The starting design is a helical minibinder of 94 residues, modelled with its second and third helices resting against the copper chaperone CopZ.

Target sequence: MTAETDTPQTTDSCCSPAGSCHGGAADVRIEPTAQTTAVYEVKGMTCGHCEGAVSSEIAEIAGVTSVEAVAATGQVTVTSEAPLTEEAVRAAVDEAGYELVGRTA

Starting design: SMIVRYARRFVRRHERALRRLYRRVENDPRARKLRKALAFALRVVRQLKEALRAAASGRLSRAERMRIERKLRRLLSRLKAAFIDIEYEDRQLN

Predicted complex (target, then binder):
């Protein structure tokens, strides 16, 4: 059984018959990415596994797009689509087994 | 539940060995990374035991049981990842 071929042969070339196949209009929006960043201090992180536990719980909060936890400083930087409540961040840090000291930035 | 029985057996099988290794390297200045990984692993063992006690309470809704089972899976995954580093670091000291 041989899968042929590098040419996708199809005349299904994509386009809708409605006459605007140059659907080049497809992605005309330019979405400004409004992101907010906050830095928190978390007590008790001593290693990379601790960093991973904290970051994975915070990443589960809706709207979080990135998390960087640094055990050496105790700082956790969170980027999100909208500001997070301190209560949500505290719940995530507590779920990971650590203690949120507060927001430092 | 399968995950509850698995987690209970996993903790029983490994906790004593982790504590013994921690005591052996507790004051060894060469073992800083190993001690940190062991401290993390022992914290996860404590969390597993707490979640296992919650699972045994007998008054859980279906949603509560599912939440505890998800927590057990996350904790087991963290513990297994720590074991990889614990084994590596322990070999490096010999």
């Amino acid at each position: 059984m041989t899968a042929e071929t590098d040419t996708p042969q199809t005349t299904d070339s994509c386009c809708s018959p409605a006459g605007s196949c140059h659907g080049g209009a497809a992605d005309v929006r330019i979405e400004p990415t409004a992101q907010t960043t906050a830095v928190y201090e978390v007590k008790g992180m001593t290693c990379g596994h601790c960093e991973g536990a904290v970051s994975s719980e915070i990443a589960e909060i809706a709207g979080v797009t990135s998390v960087e936890a640094v055990a050496a400083t105790g700082q956790v930087t969170v980027t999100s689509e909208a500001p997070l409540t301190e209560e949500a961040v505290r719940a995530a840090v507590d779920e990971a087994g650590y203690e949120l000291v507060g927001r430092t930035a | 539940s399968m995950i509850v029985r698995y987690a209970r057996r996993f903790v029983r099988r490994h906790e004593r060995a982790l504590r013994r290794l921690y005591r052996r390297v507790e004051n060894d200045p060469r073992a800083r990374k190993l001690r940190k990984a062991l401290a993390f692993a022992l914290r996860v063992v404590r969390q597993l035991k707490e979640a296992l006690r919650a699972a045994a309470s007998g008054r859980l809704s279906r949603a509560e049981r599912m939440r505890i089972e998800r927590k057990l899976r996350r904790l087991l995954s963290r513990l297994k990842a720590a074991f990889i580093d614990i084994e590596y670091e322990d070999r490096q000291l010999n």

On the binder's helix 2, Phe40 lies against the target's His49, Cys50 and Ala53. Arg43 and Gln47 follow on that helix and form hydrogen bonds with the target stretch from Ala96 to Tyr98. Helix 3 supplies positive charge: Lys71 pairs with target Glu95, and Arg74 and Arg78 with target Glu57. Farther along, the binder's Ala82 and Asp85 meet target His49.

All structures and binding outcomes here are computed, not measured. Each design is made from the parent sequence, meaning the best one so far, and is compared with it.

## Design 1: positions 78 and 82

Q: On binder helix 3, Arg78 touches target Ala53, hydrogen-bonds to Ser56 and forms a salt bridge with Glu57, while Ala82 rests on target His49. What happens with valine in place of Arg78 and glutamine in place of Ala82?

A: Predicted affinity is lower, and no reliable bound arrangement emerges. Valine cannot reproduce arginine's polar contacts, and glutamine may crowd the histidine, so either could be responsible.

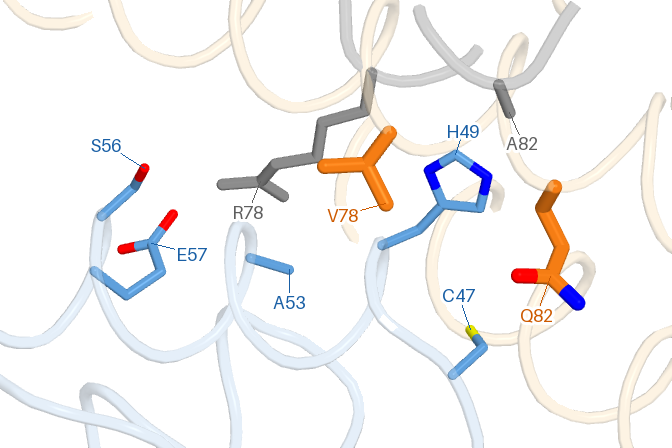
Valine at binder position 78 and glutamine at 82 near target Cys47, His49, Ala53, Ser56 and Glu57, with old side chains gray, new ones orange and target residues blue. Dashes in these pictures mark polar contacts in a single prediction; the text goes by what most predictions agree on, which may be fewer bonds.

## Design 2: position 36

Q: Lys36, on binder helix 2, only grazes the target's loop residues Thr46 and Cys47. What does glycine in place of Lys36 do?

A: It is predicted to improve binding, and Gly36 enters the parent sequence. Glycine brushes the same residues just as lightly, so the contacts do not explain the gain. Perhaps dropping a long side chain lets the helix sit more comfortably beside the loop.

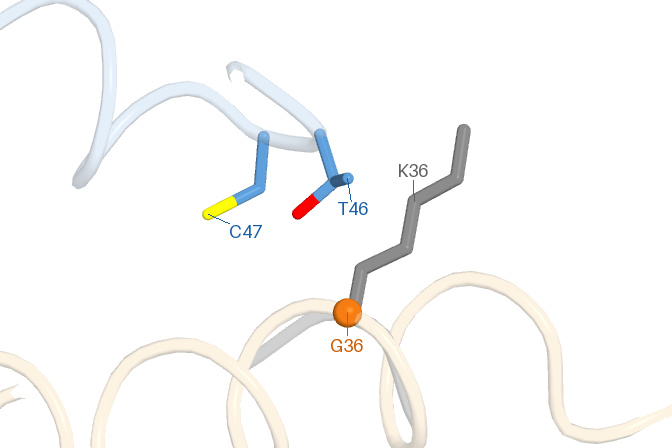
Glycine in place of Lys36, beside target Thr46 and Cys47.

## Design 3: positions 43 and 47

Q: In the parent sequence, Arg43 lies against target Tyr98 and hydrogen-bonds to the backbone of Gly97. Binder Gln47 bonds to the backbone of target Glu95 and Ala96. How do isoleucine in place of Arg43 and tryptophan in place of Gln47 fare?

A: This design is expected to be a much weaker binder, and its placement on the target is uncertain. Lost hydrogen bonds or the bulk of tryptophan could be the cause.

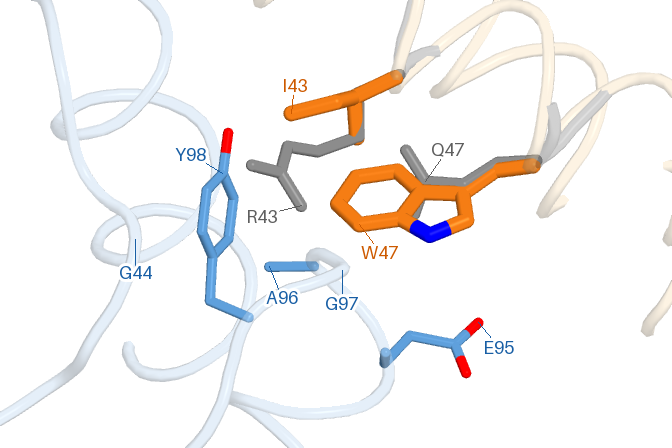
Binder Ile43 and Trp47 overlaid on the parent's pose, with target Gly44 and Glu95 through Tyr98.

## Design 4: positions 40 and 43

Q: The binder's Phe40 nestles against target Cys47, His49, Cys50 and Ala53, and one turn away Arg43 holds target Gly97 and Tyr98. What about asparagine in place of Phe40 with tyrosine in place of Arg43?

A: The pair is computed to be highly unfavorable, with no dependable pose. Small, polar asparagine probably covers the patch poorly, and tyrosine lacks arginine's charge and flexibility. Their effects cannot be separated here.

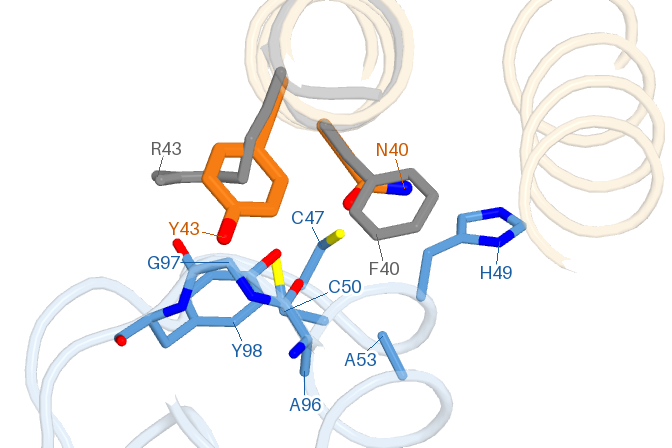
Binder Asn40 and Tyr43 overlaid on the parent's pose, with target Cys47, His49, Cys50, Ala53 and Ala96 through Tyr98.

## Design 5: positions 43 and 85

Q: Binder Arg43 engages target Gly97 and Tyr98, while Asp85 on helix 3 hydrogen-bonds to target His49. What follows from threonine in place of Arg43 and tyrosine in place of Asp85?

A: Predicted affinity is far lower, and the binder finds no convincing position. Threonine is likely too short to reach the target loop, and tyrosine may not fit where aspartate meets the histidine.

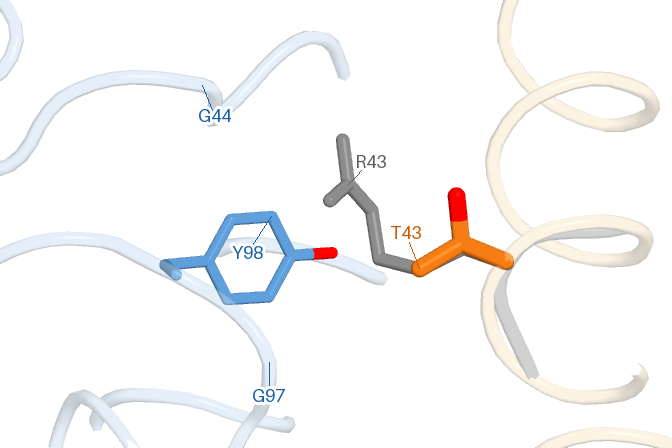
Threonine in place of Arg43, overlaid on the parent's pose near target Gly44, Gly97 and Tyr98.

## Design 6: position 47

Q: Gln47 extends from binder helix 2 to the backbone of target Glu95 and Ala96. What is the effect of serine in place of Gln47?

A: This substitution alone is predicted to impair binding severely, leaving no trustworthy model of the complex. Serine is polar too but much shorter, which suggests that the position needs enough length to reach the target.

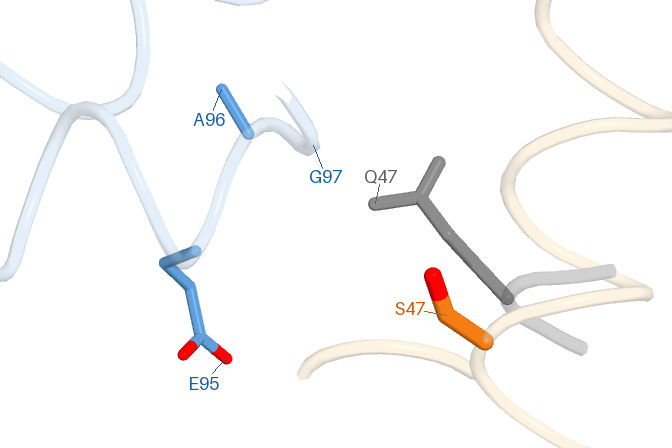
Serine in place of Gln47, with target Glu95, Ala96 and Gly97.

## Design 7: positions 40 and 74

Q: Binder Phe40 covers the patch around target His49 and Cys50, and binder Arg74 forms a salt bridge with target Glu57. What comes of leucine in place of Phe40 and glutamate in place of Arg74?

A: A far weaker binder is expected, and its contacts cannot be assigned with confidence. Leucine offers less surface than the aromatic ring, and the new glutamate may be repelled by the target's. Either or both could contribute.

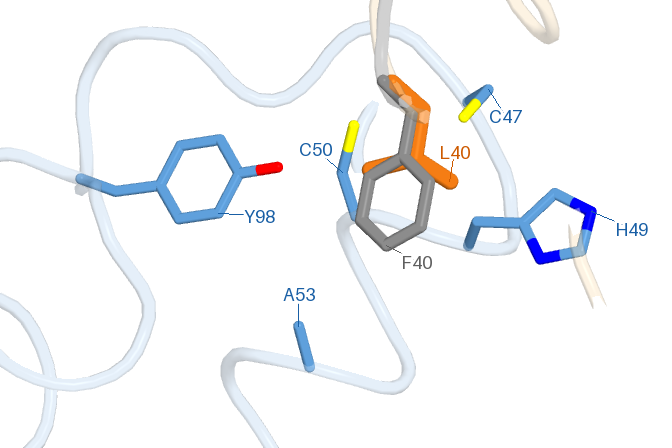
Leucine in place of Phe40, overlaid on the parent's pose with target Cys47, His49, Cys50, Ala53 and Tyr98.

## Design 8: position 37

Q: Ala37, on binder helix 2, makes no consistent contact with the target. How does isoleucine in place of Ala37 fare?

A: It is predicted to boost binding greatly, and Ile37 joins Gly36 in the parent sequence. The new side chain presses against target Cys47 and His49, probably filling space that alanine leaves empty. Elsewhere, the backbone of binder Gly36 gains a hydrogen bond to target Thr46, while binder Lys71 stops leaning on target Glu95.

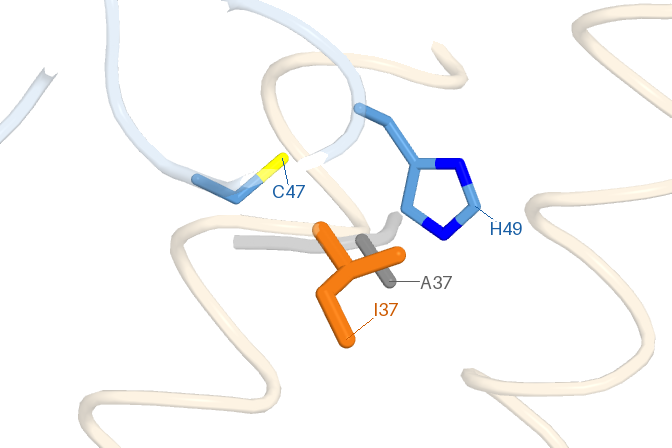
Isoleucine in place of Ala37, with target Cys47 and His49.

## Design 9: positions 37 and 82

Q: The binder's Ile37 touches target Cys47 and His49, and its Ala82 meets that histidine from helix 3. What happens with asparagine in place of Ile37 and phenylalanine in place of Ala82?

A: Together they are computed to be strongly unfavorable, and no clear binding mode appears. Asparagine presumably gives up isoleucine's nonpolar packing, while phenylalanine may be too large for the space beside the histidine.

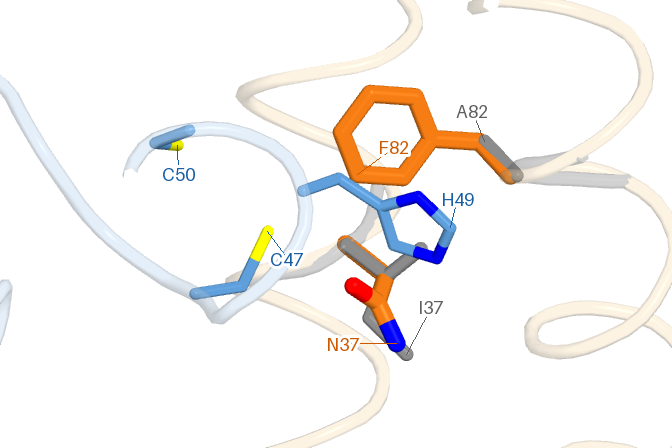
Binder Asn37 and Phe82 overlaid on the parent's pose, with target Cys47, His49 and Cys50.

## Design 10: positions 43 and 82

Q: Binder Arg43 now hydrogen-bonds to target Tyr98 and to the backbone of Gly44 and Gly97, and lies against Gly97 and Tyr98. Binder Ala82 still touches target His49. What about glutamate in place of Arg43 and isoleucine in place of Ala82?

A: The combination is predicted to diminish binding sharply, with the pose left unresolved. Glutamate cannot donate hydrogen bonds to backbone carbonyls as arginine can, a likely cost, though the branched isoleucine may also interfere.

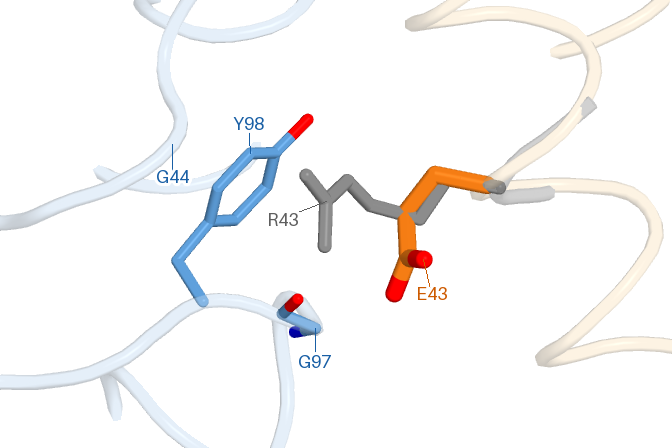
Glutamate in place of Arg43, overlaid on the parent's pose near target Gly44, Gly97 and Tyr98.

## Design 11: positions 36 and 85

Q: Binder Gly36 bonds through its backbone to target Thr46, and binder Asp85 bonds to target His49. What do tyrosine in place of Gly36 and glutamate in place of Asp85 do?

A: Predicted affinity is much lower. The tyrosine rests on target Thr46 and the glutamate keeps the histidine bond, but binder Ile37 loses target Cys47 and binder Arg43 loses its bond to target Gly44. The ring may wedge helix 2 away from the loop, although the longer acid could share the blame.

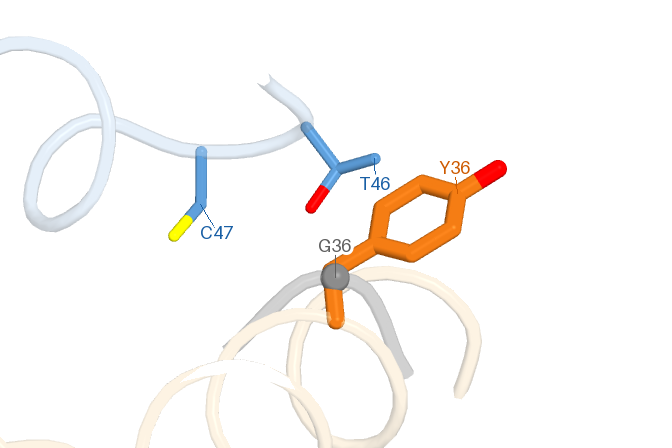
Tyrosine in place of Gly36, with target Thr46 and Cys47.

## Design 12: positions 39 and 47

Q: On binder helix 2, Ala39 just skims target Thr46, and Gln47 hydrogen-bonds to the backbone of target Glu95 and Ala96. What comes of isoleucine in place of Ala39 and methionine in place of Gln47?

A: This design is expected to be a stronger binder, and both substitutions pass into the parent sequence. Ile39 sits against target Thr46, and Met47 lies along target Ala96 and Gly97. Added nonpolar contact seems to outweigh the lost hydrogen bonds, and methionine retains the reach that serine lacks. Neither substitution can be credited alone.

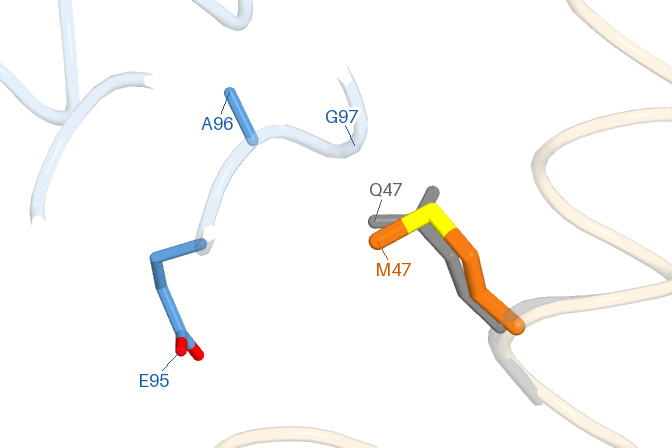
Methionine in place of Gln47, with target Glu95, Ala96 and Gly97.

## Design 13: positions 39 and 82

Q: Binder Ile39 contacts target Thr46, and binder Ala82 contacts target His49. How do histidine in place of Ile39 and methionine in place of Ala82 fare?

A: They are predicted to impair binding greatly, and the modelled complex is too uncertain to read. Histidine may fit the threonine less well than isoleucine does, or methionine may overfill alanine's space.

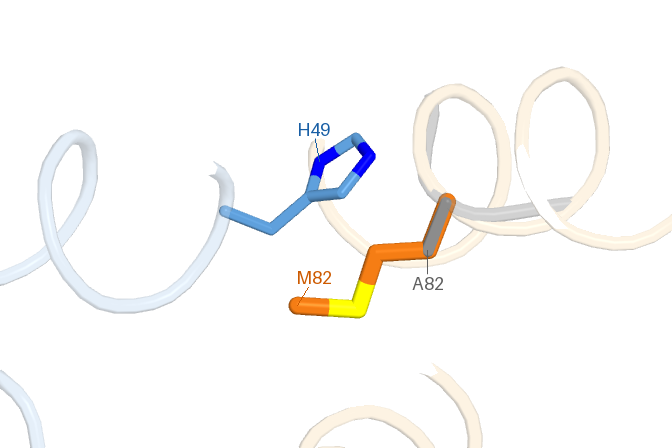
Methionine in place of Ala82, overlaid on the parent's pose beside target His49.

## Design 14: position 40

Q: The ring of binder Phe40 now lies against target Cys47, His49 and Cys50. What does leucine in place of Phe40 do on its own?

A: It is computed to be very unfavorable, and the binder has no well-defined placement. Hydrophobic character alone appears insufficient here: the patch probably needs the broad, flat face of the ring.

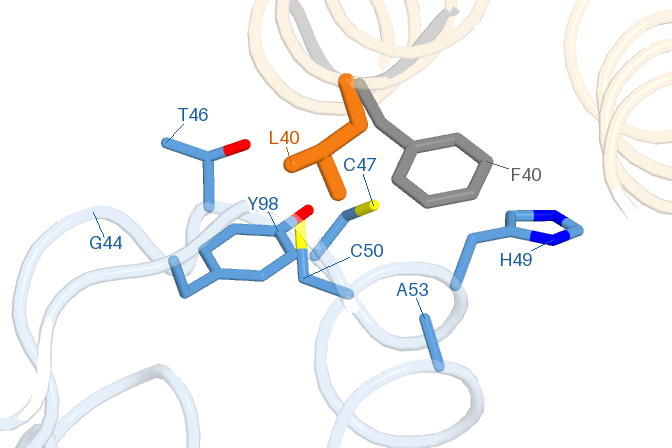
Leucine in place of Phe40, overlaid on the parent's pose among target residues including Cys47, His49, Cys50 and Tyr98.

## Design 15: position 74

Q: Arg74, on binder helix 3, lies against target Glu57 and forms a salt bridge with it. What is the effect of glutamine in place of Arg74?

A: Predicted affinity is about the same, and the parent sequence keeps arginine. Glutamine hydrogen-bonds to target Glu57, and binder Lys71 gains a bond to the backbone of target Glu95. These contacts may make up for the salt bridge.

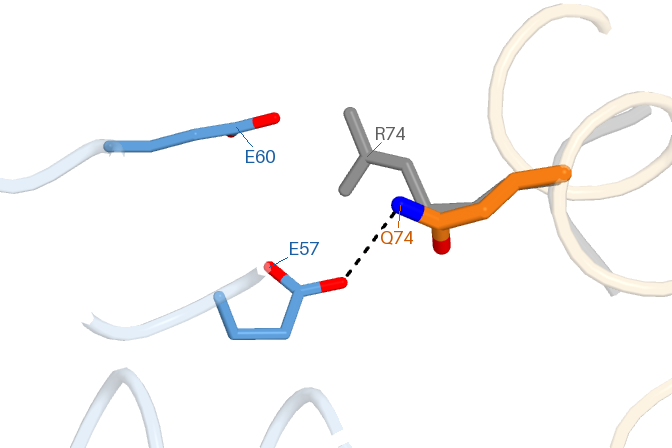
Glutamine in place of Arg74, with target Glu57 and Glu60.

## Design 16: positions 43 and 74

Q: Binder Arg43 links target Gly44, Gly97 and Tyr98, while binder Arg74 pairs with target Glu57. What happens with glutamate in place of Arg43 and alanine in place of Arg74?

A: A much weaker binder is expected. The glutamate only brushes target Gly97, the alanine has no lasting contact, and binder Arg78 loses its bond to target Ser56. The likely cause is a loss of polar contacts on both helices at once.

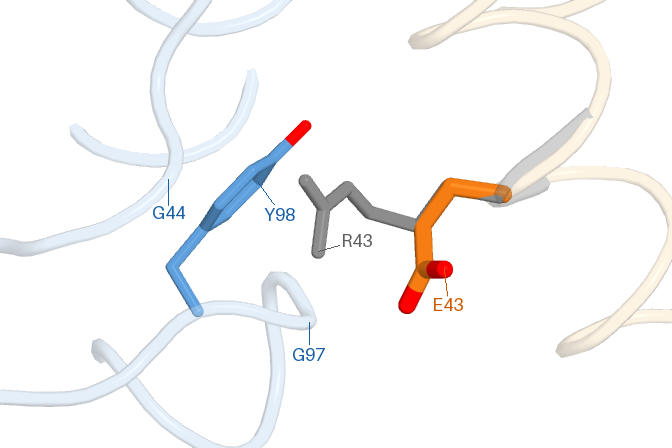
Glutamate in place of Arg43, with target Gly44, Gly97 and Tyr98.

## Design 17: positions 40 and 82

Q: Binder Phe40 covers target Cys47, His49 and Cys50, and binder Ala82 flanks the same histidine. What about isoleucine in place of Phe40 and leucine in place of Ala82?

A: Predicted affinity is far lower, with no credible docked arrangement. Losing the ring could be enough, judging by design 14, so the part played by Leu82 remains unknown.

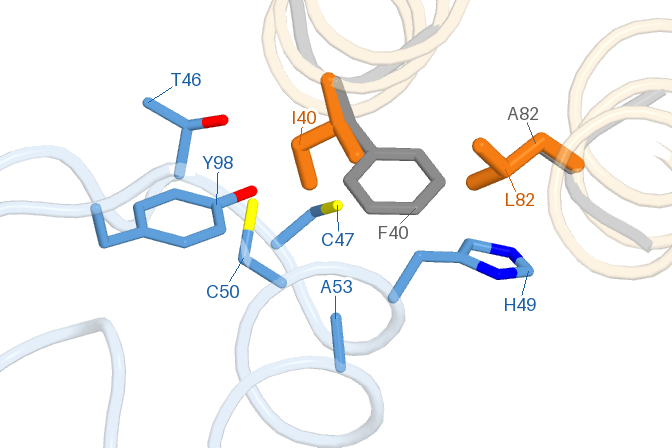
Binder Ile40 and Leu82 overlaid on the parent's pose, with target Thr46, Cys47, His49, Cys50, Ala53 and Tyr98.

## Design 18: position 43

Q: Binder Arg43 hydrogen-bonds to target Gly44, Gly97 and Tyr98. What does glutamate in place of Arg43 do by itself?

A: It is predicted to diminish binding. As in design 16, the glutamate scarcely reaches target Gly97, and binder Arg78 lets go of target Ser56. The missing hydrogen bonds probably explain the drop. It is smaller than in design 16, suggesting that alanine at position 74 carries its own cost, at least alongside Glu43.

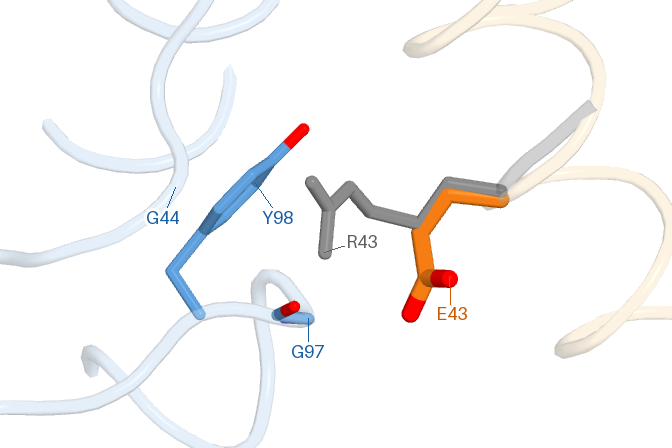
Glutamate in place of Arg43, beside target Gly44, Gly97 and Tyr98.

## The overall best design

Design 12 ranks highest and is expected to be a much stronger binder than the start. It carries glycine in place of Lys36, isoleucine in place of both Ala37 and Ala39, and methionine in place of Gln47, and its interface is predicted with confidence.

Final sequence: SMIVRYARRFVRRHERALRRLYRRVENDPRARKLRGILIFALRVVRMLKEALRAAASGRLSRAERMRIERKLRRLLSRLKAAFIDIEYEDRQLN

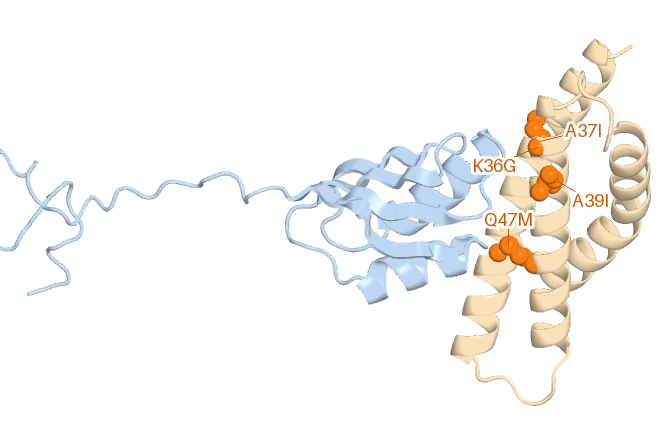
The whole final complex, with the target pale blue, the binder pale orange and side chains that differ from the start shown as orange spheres.

## What CopZ wants from a binder

The predictions favor a close, largely nonpolar fit between binder helix 2 and the target stretch from Thr46 to Cys50. That means phenylalanine's ring at binder position 40, isoleucine at 37 and glycine at 36. They also favor arginine at 43, bonding to target Gly44, Gly97 and Tyr98, and a long, flexible side chain at binder position 47. Methionine there and isoleucine at 39 are supported as a pair.

On helix 3, the favored design keeps Arg78 facing target Ser56 and Glu57, while binder position 74 accepts either arginine or glutamine as a partner for that glutamate. It also keeps a small Ala82 and a hydrogen-bonding Asp85 beside target His49. The evidence for binder positions 78, 82 and 85 is less direct, since each changes only alongside another substitution.

The predictions argue most clearly against leucine at 40, glutamate at 43 and a side chain as short as serine at 47, and more tentatively against added bulk at 36 or 82.